Biochemist: The target is a DUF5082 domain-containing protein from Bacillaceae: MPDLIEMEARAARAAKRIEIMKKIESLQKYQVDIEDGMNELHKNKQHLQVAHELYLGQWTGEGGTAYKELAGDLNNLNLQMEFSGLETIDAISEEIRRLLQELNSL

The starting minibinder is: MTKEEKELSRRLKIRRRIVNILDKQLEKVKDEVKKEFEKVGGPDEDAVEFIDDILKSASKFLKKMKKFKL

This is the structural model for those sequences.
Amino acid sequence: MPDLIEMEARAARAAKRIEIMKKIESLQKYQVDIEDGMNELHKNKQHLQVAHELYLGQWTGEGGTAYKELAGDLNNLNLQMEFSGLETIDAISEEIRRLLQELNSL
Amino acid sequence: MTKEEKELSRRLKIRRRIVNILDKQLEKVKDEVKKEFEKVGGPDEDAVEFIDDILKSASKFLKKMKKFKL
């Protein structure tokens, strides 16, 4: 005769497994989305370099000075976004590792 | 909520605050770009395209950073 307490414990563990698996899947999907965005940000460095090469000599005076300041702001913004993305990816990877360990201990 | 889950939530909350700051900075840069192009008629079409691509990529990335809910 199956032990009712053991059957309830098995059901609770099964429910917890499903909960953890859904969290991992959600974190993995977000991590991929961030990584895709990071790839696009990497291309911004190349686009900014091309724009610099094409236009620094052509834009002089007030327009040239404004462009140089804008390019600096874009570069700084791109670096800050890249750092923010890397930190987010690291935090998510750490939590996925923790969730996998919890899943294996059920 | 576990201690580790609370720590992830804290790190992501800090990250979202930084993303909001970056979003404001991006809008400022967009406004500056628009103002300069209107004032001087802009550089040629290729320069506009490269800068527009950068702004679109940045905006898309910040939207992705804002979407996550723990």

Where do they meet?

Structural biologist: The binder's two helices lie along the target's helices, from Lys23 to Arg98, and reach its loop residue Trp59. All structures and binding outcomes here are computer predictions, not measurements.

Biochemist: Replacements are always in the binder, their partners in the target. Take aspartate in place of Leu8, leucine in place of Val33 and asparagine in place of Leu55. The originals touch target Ala91 and Glu95, Leu70, and marginally Leu74, respectively. Is this predicted to bind better?

Structural biologist: No, far worse, with no reliable complex. Aspartate beside target Glu95 may be repelled.

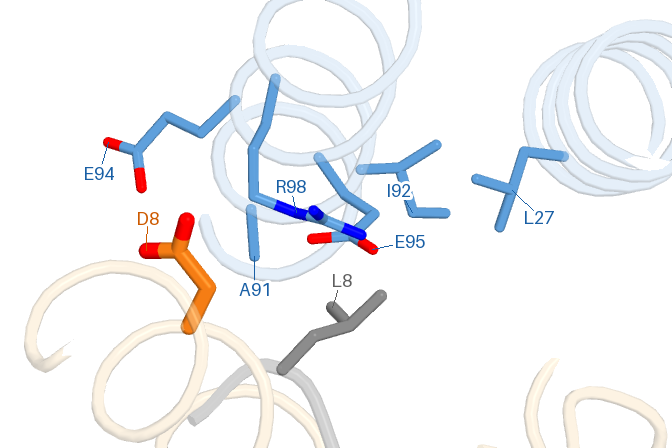
Aspartate in place of Leu8 near target Ala91 and Glu95, with old side chain gray, new orange and target blue. In every panel, a dashed line is a polar contact in that particular model; the description keeps to bonds found in a majority of the models.

Biochemist: Now glycine in place of Glu4, alanine in place of Val29 and leucine in place of Ala47, which meet target Arg98, Leu74 and Tyr55 respectively. How does predicted affinity change?

Structural biologist: It rises sharply, making this the incumbent, the design later replacements build on. Gly4 and Ala29 make little contact, but Leu47 nestles against target Tyr55, Trp59 and Tyr67. Filling that aromatic corner probably helps.

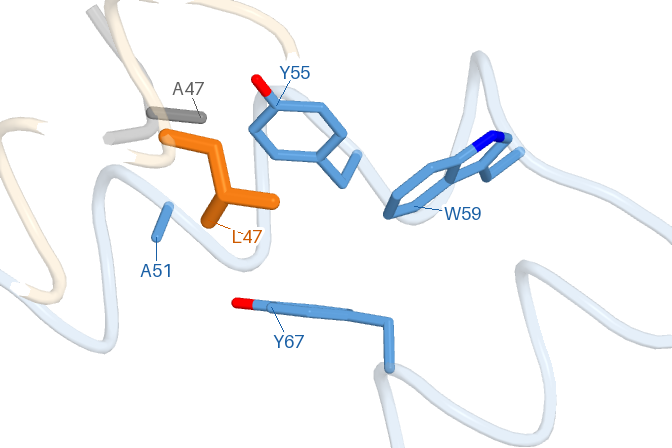
Leucine in place of Ala47, with target Tyr55, Trp59 and Tyr67.

Biochemist: Consider methionine in place of Gln25, tyrosine in place of Ile51 and aspartate in place of Phe68. Gln25 grazes target Leu77 and Gln80, Ile51 touches Leu74, and Phe68 covers Leu27 and Tyr30. Any predicted penalty?

Structural biologist: Yes, a large one. Met25 meets target Leu77 and Tyr51 adds Tyr67, but Asp68 loses contact, probably because charge suits that hydrophobic patch poorly.

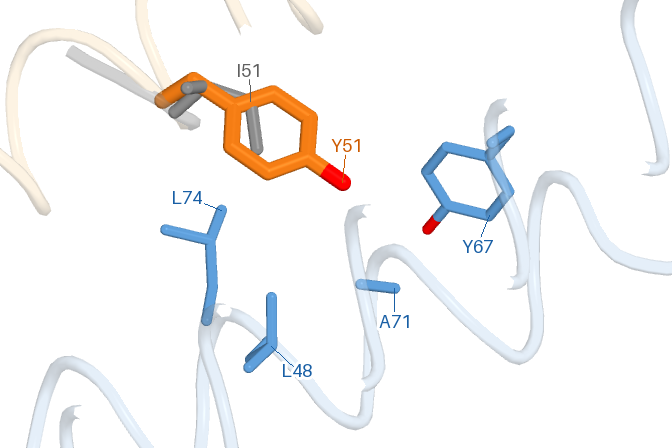
Tyrosine in place of Ile51, with target Tyr67 and Leu74.

Biochemist: Try alanine in place of Arg11, Leu47 and Asp53. Arg11 pairs with target Asp90 and Glu94, Leu47 fills the aromatic corner, and Asp53 brushes Asn44 and His47. A better predicted binder?

Structural biologist: No, far worse. Ala53 gains a backbone hydrogen bond, but both salt bridges vanish and Ala47 retains only target Trp59. Either loss could be responsible.

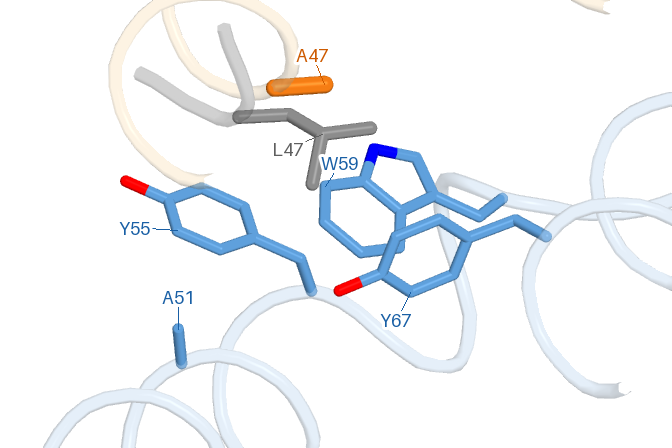
Alanine in place of Leu47, with target Tyr55, Trp59 and Tyr67.

Biochemist: Take threonine in place of Leu8, isoleucine in place of Leu22 and arginine in place of Lys64. Leu8 touches target Ala91, Ile92 and Glu95; Leu22 touches Leu77, Gln80 and Met81; Lys64 pairs with Asp33. What happens to predicted affinity?

Structural biologist: It falls steeply. Arg64 adds a bridge to target Glu40, but Thr8 loses Ala91 and Ile92, and Ile22 loses Leu77. Lost hydrophobic packing seems likelier to blame.

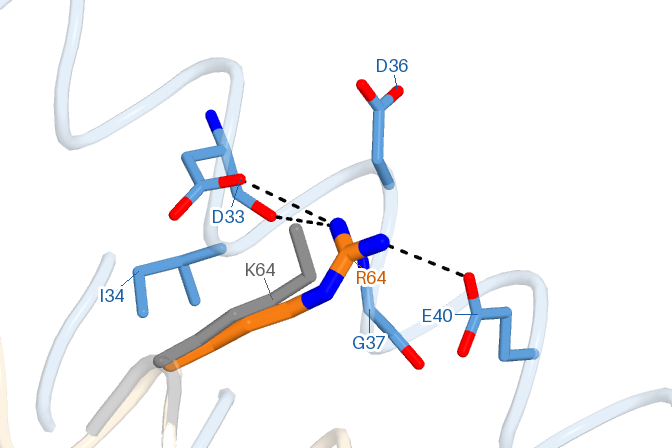
Arginine in place of Lys64, with target Asp33 and Glu40.

Biochemist: Next, tyrosine in place of Lys64, arginine in place of Lys67 and leucine in place of Phe68. Lys64 bridges to target Asp33, Lys67 grazes it, and Phe68 covers Leu27 and Tyr30. Any predicted cost?

Structural biologist: Yes, a clear one. Leu68 trades target Leu27 for Ile34, and Arg67 skims Tyr30. Tyr64 still packs but forfeits the salt bridge, a plausible cause.

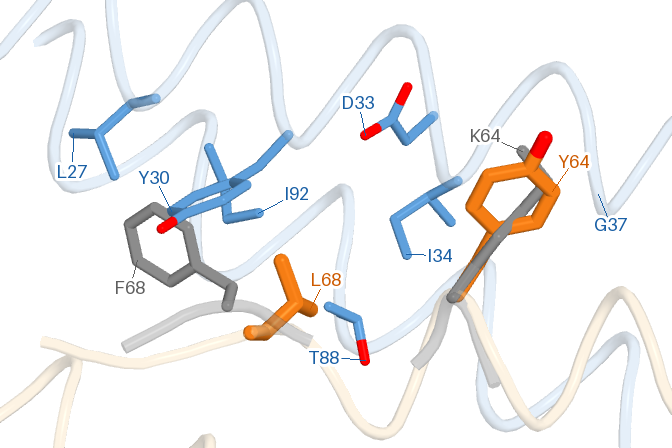
Tyrosine in place of Lys64 and leucine in place of Phe68, with target Tyr30, Asp33 and Ile34.

Biochemist: Consider tyrosine in place of Leu22, histidine in place of Leu47 and asparagine in place of Lys64. The originals engage the target's Leu77–Met81 patch, aromatic corner and Asp33, respectively. Is binding predicted to improve?

Structural biologist: No, it is far worse. Tyr22 keeps its partners, but His47 loses target Tyr67 and Asn64 the salt bridge. Both polar replacements may contribute.

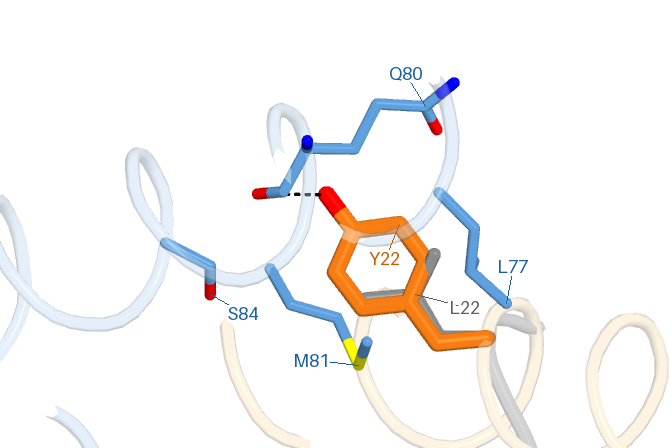
Tyrosine in place of Leu22, with target Leu77, Gln80 and Met81.

Biochemist: Now isoleucine in place of Thr2, and aspartate in place of Leu22 and Phe50. Thr2 hydrogen-bonds to target Arg98, Leu22 covers Leu77 and Met81, and Phe50 meets Val50, Ala51 and Leu54. Where does predicted affinity go?

Structural biologist: Far down, with no dependable pose. Burying two carboxylates against hydrophobic patches is probably costly.

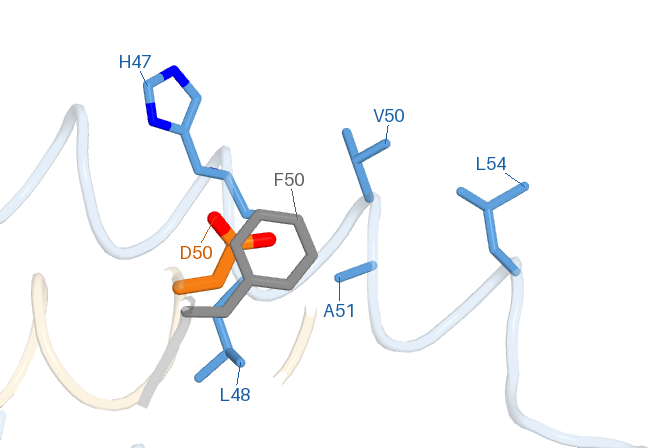
Aspartate in place of Phe50, with target Val50, Ala51 and Leu54.

Biochemist: Take phenylalanine in place of Gly4 and alanine in place of Phe61. Gly4 skims target Glu95 and Arg98; Phe61 sits against Gly37, Met38, Leu41 and Met81. Any predicted penalty?

Structural biologist: A heavy one, and the placement becomes uncertain. Removing the ring likely leaves a cavity, though Phe4 could also interfere.

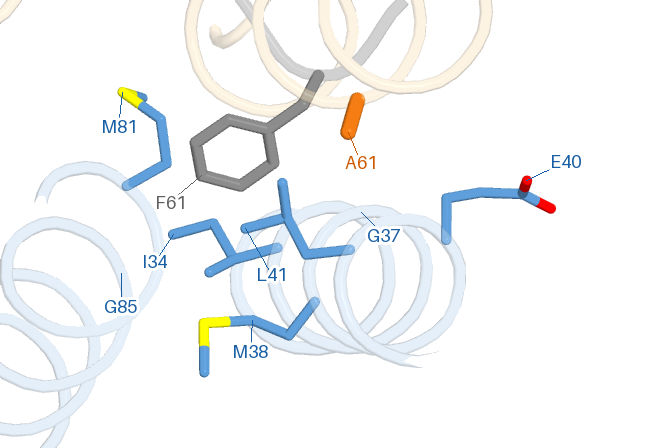
Alanine in place of Phe61, with target Gly37, Met38, Leu41 and Met81.

Biochemist: Try alanine in place of Gly4, lysine in place of Ser57 and tryptophan in place of Phe61. Gly4 makes little contact, Ser57 brushes target Glu40, Leu41 and Asn44, and Phe61 occupies its pocket. Predicted better?

Structural biologist: No, far worse, without a trustworthy complex. Tryptophan or lysine may crowd the interface, though neither is tested alone.

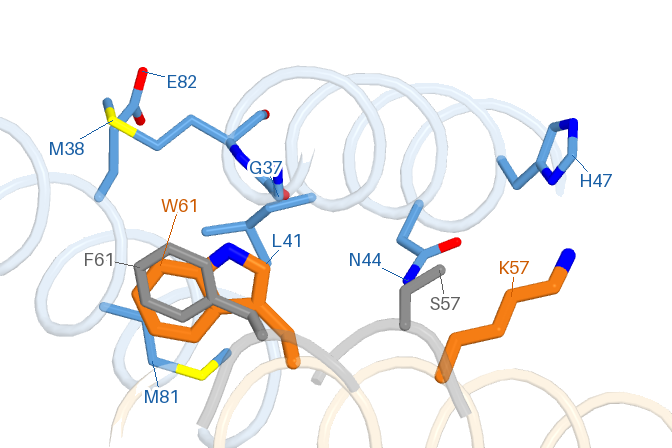
Tryptophan in place of Phe61 and lysine in place of Ser57, with target Met38, Leu41 and Asn44.

Biochemist: Next, valine in place of Asp53, and arginine in place of Lys64 and Lys67. Asp53 grazes target Asn44 and His47; Lys64 pairs with Asp33, which Lys67 brushes. How does predicted affinity respond?

Structural biologist: It holds steady, so the incumbent stays. Val53 meets target His47, both arginines pair with Asp33, and Arg64 reaches Glu40. Arginine seems tolerated, but the extra bridges bring no net gain.

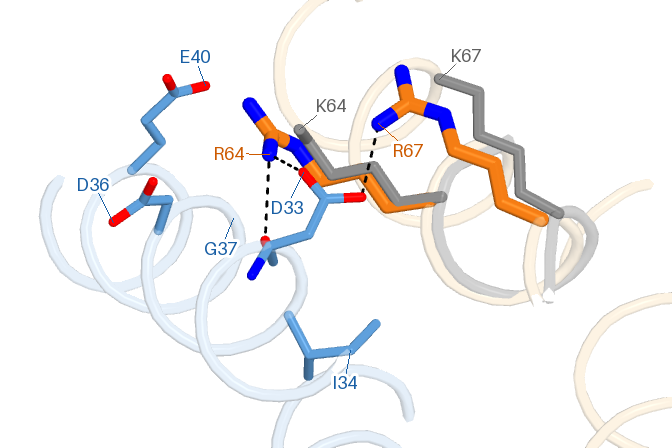
Arginine in place of Lys64 and Lys67, with target Asp33 and Glu40.

Biochemist: Consider tyrosine in place of Arg15, glycine in place of Leu22 and tryptophan in place of Met65. Arg15 touches target Ser84 and Glu87; Leu22 covers Leu77 and Met81; Met65 fits against Ile34, Ser84, Gly85 and Thr88. Any predicted cost?

Structural biologist: A large one, with no convincing pose. Glycine removes packing and can destabilize a helix, while tryptophan may not fit.

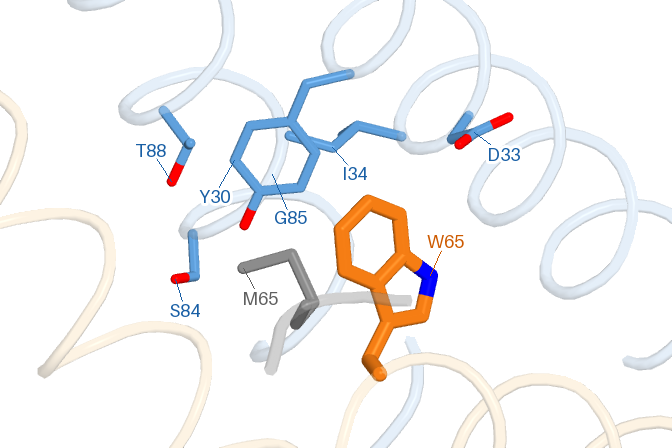
Tryptophan in place of Met65, with target Ile34, Gly85 and Thr88.

Biochemist: Now glutamine in place of Arg15 and leucine in place of Ile54. Arg15 hydrogen-bonds to target Ser84; Ile54 touches Asn44, His47 and Leu48. A better predicted binder?

Structural biologist: Yes, and the new incumbent. Gln15 preserves the hydrogen bond, while Leu54 keeps target Asn44 and swaps the others for Leu74. Leucine may fit better between the target's helices, though either replacement could be responsible.

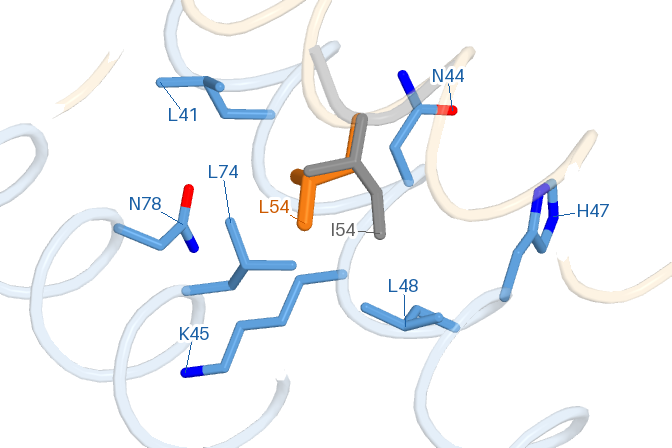
Leucine in place of Ile54, with target Asn44, Leu48 and Leu74.

Biochemist: Take aspartate in place of Glu32, which skims target Leu70, and leucine in place of Phe68, which covers Leu27 and Tyr30. What does predicted affinity do?

Structural biologist: It stays level, and neither is kept. Asp32 remains marginal, and Leu68 retains target Tyr30, suggesting a smaller hydrophobic residue suffices.

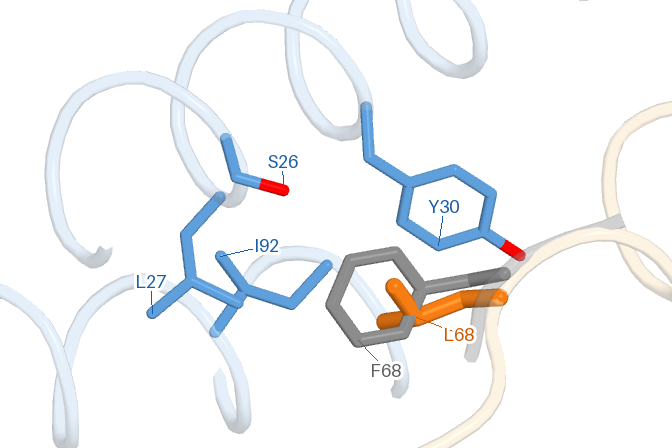
Leucine in place of Phe68, with target Leu27 and Tyr30.

Biochemist: Try tyrosine in place of Glu5, glutamine in place of Gly41 and phenylalanine in place of Ile51. Glu5 pairs with target Lys23, Gly41 has no stable partner, and Ile51 touches Leu48. Any predicted penalty?

Structural biologist: None, and no bonus; the incumbent stands. Gln41 stays free, and Phe51 adds target Tyr67, Leu70, Ala71 and Leu74, perhaps offset by Tyr5 losing the salt bridge.

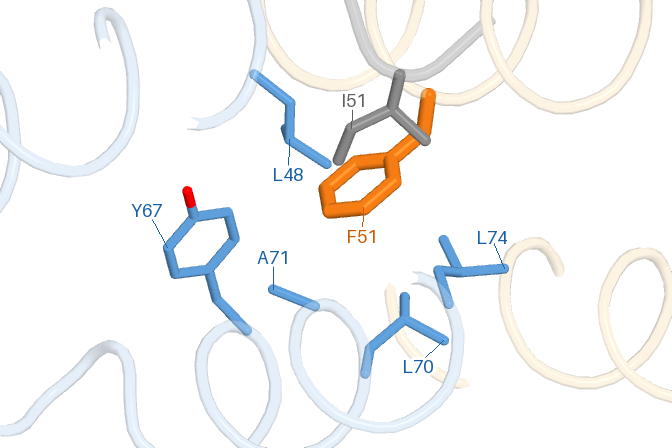
Phenylalanine in place of Ile51, with target Leu48, Tyr67 and Leu74.

Biochemist: Consider arginine in place of Lys6, lysine in place of Glu32 and histidine in place of Lys39. Only Glu32 touches the target, lightly, at Leu70. Is binding predicted to improve?

Structural biologist: Yes, this becomes the incumbent. Lys32 bridges to target Glu69 and Asp73 and rests on Leu70. Arg6 and His39 form no lasting contacts, so charge reversal beside that acidic patch is the likeliest cause.

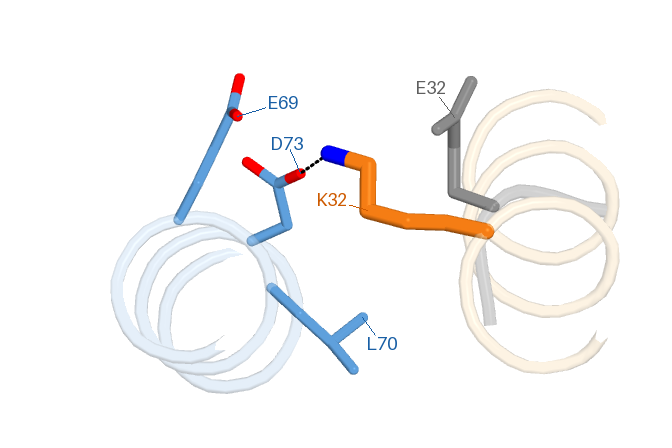
Lysine in place of Glu32, with target Glu69, Leu70 and Asp73.

Biochemist: Now asparagine in place of Val40, glutamate in place of Asp46 and alanine in place of Ser57. Val40 grazes target Trp59, Asp46 is unengaged, and Ser57 touches Glu40 and hydrogen-bonds to Asn44. How does predicted affinity change?

Structural biologist: It holds steady, so none is kept. Asn40 remains marginal, Glu46 gains a hydrogen bond to target Tyr55, and Ala57 loses the one to Asn44, possibly an even trade.

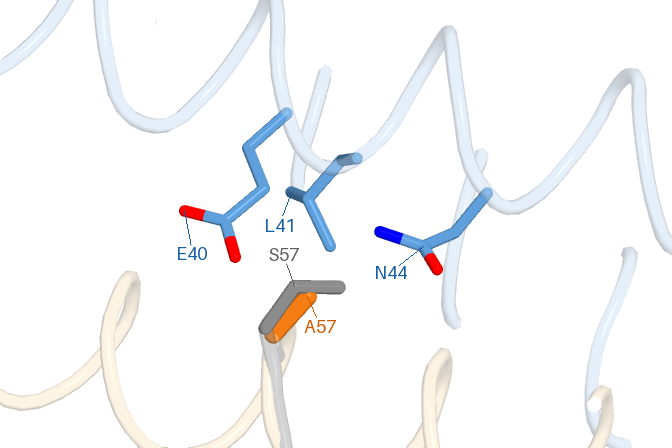
Alanine in place of Ser57, with target Glu40 and Asn44.

Biochemist: Which design is best overall?

Structural biologist: The one carrying Gly4, Arg6, Gln15, Ala29, Lys32, His39, Leu47 and Leu54, predicted to bind far better than the start, with a confidently modelled interface: MTKGERELSRRLKIQRRIVNILDKQLEKAKDKVKKEFEHVGGPDEDLVEFIDDLLKSASKFLKKMKKFKL

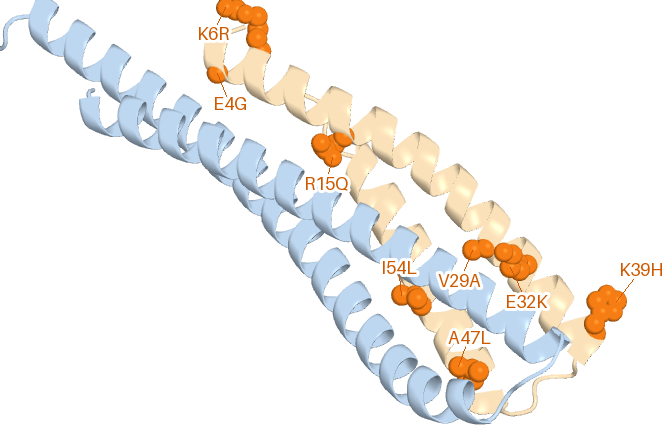
The final complex, target pale blue and binder pale orange, with side chains differing from the start as orange spheres.

Biochemist: What does this target want?

Structural biologist: Replacements come in groups, so individual credit is inferred. The predictions favor well-fitted hydrophobic side chains: binder Leu47 in the target's aromatic corner, Leu54 against Leu74, Phe61 against Met38 and Leu41, Leu22 on Leu77 and Met81, and Leu8 on Ala91 and Ile92, supported by binder Phe50, Met65 and phenylalanine or leucine at 68.

They also favor positive charges facing target acids: Lys32 by Glu69 and Asp73, Arg11 by Asp90 and Glu94, and lysine or arginine at 64 by Asp33. They argue against aspartate on hydrophobic patches, cutting packing residues down to alanine or glycine, and tryptophan at binder position 61 or 65.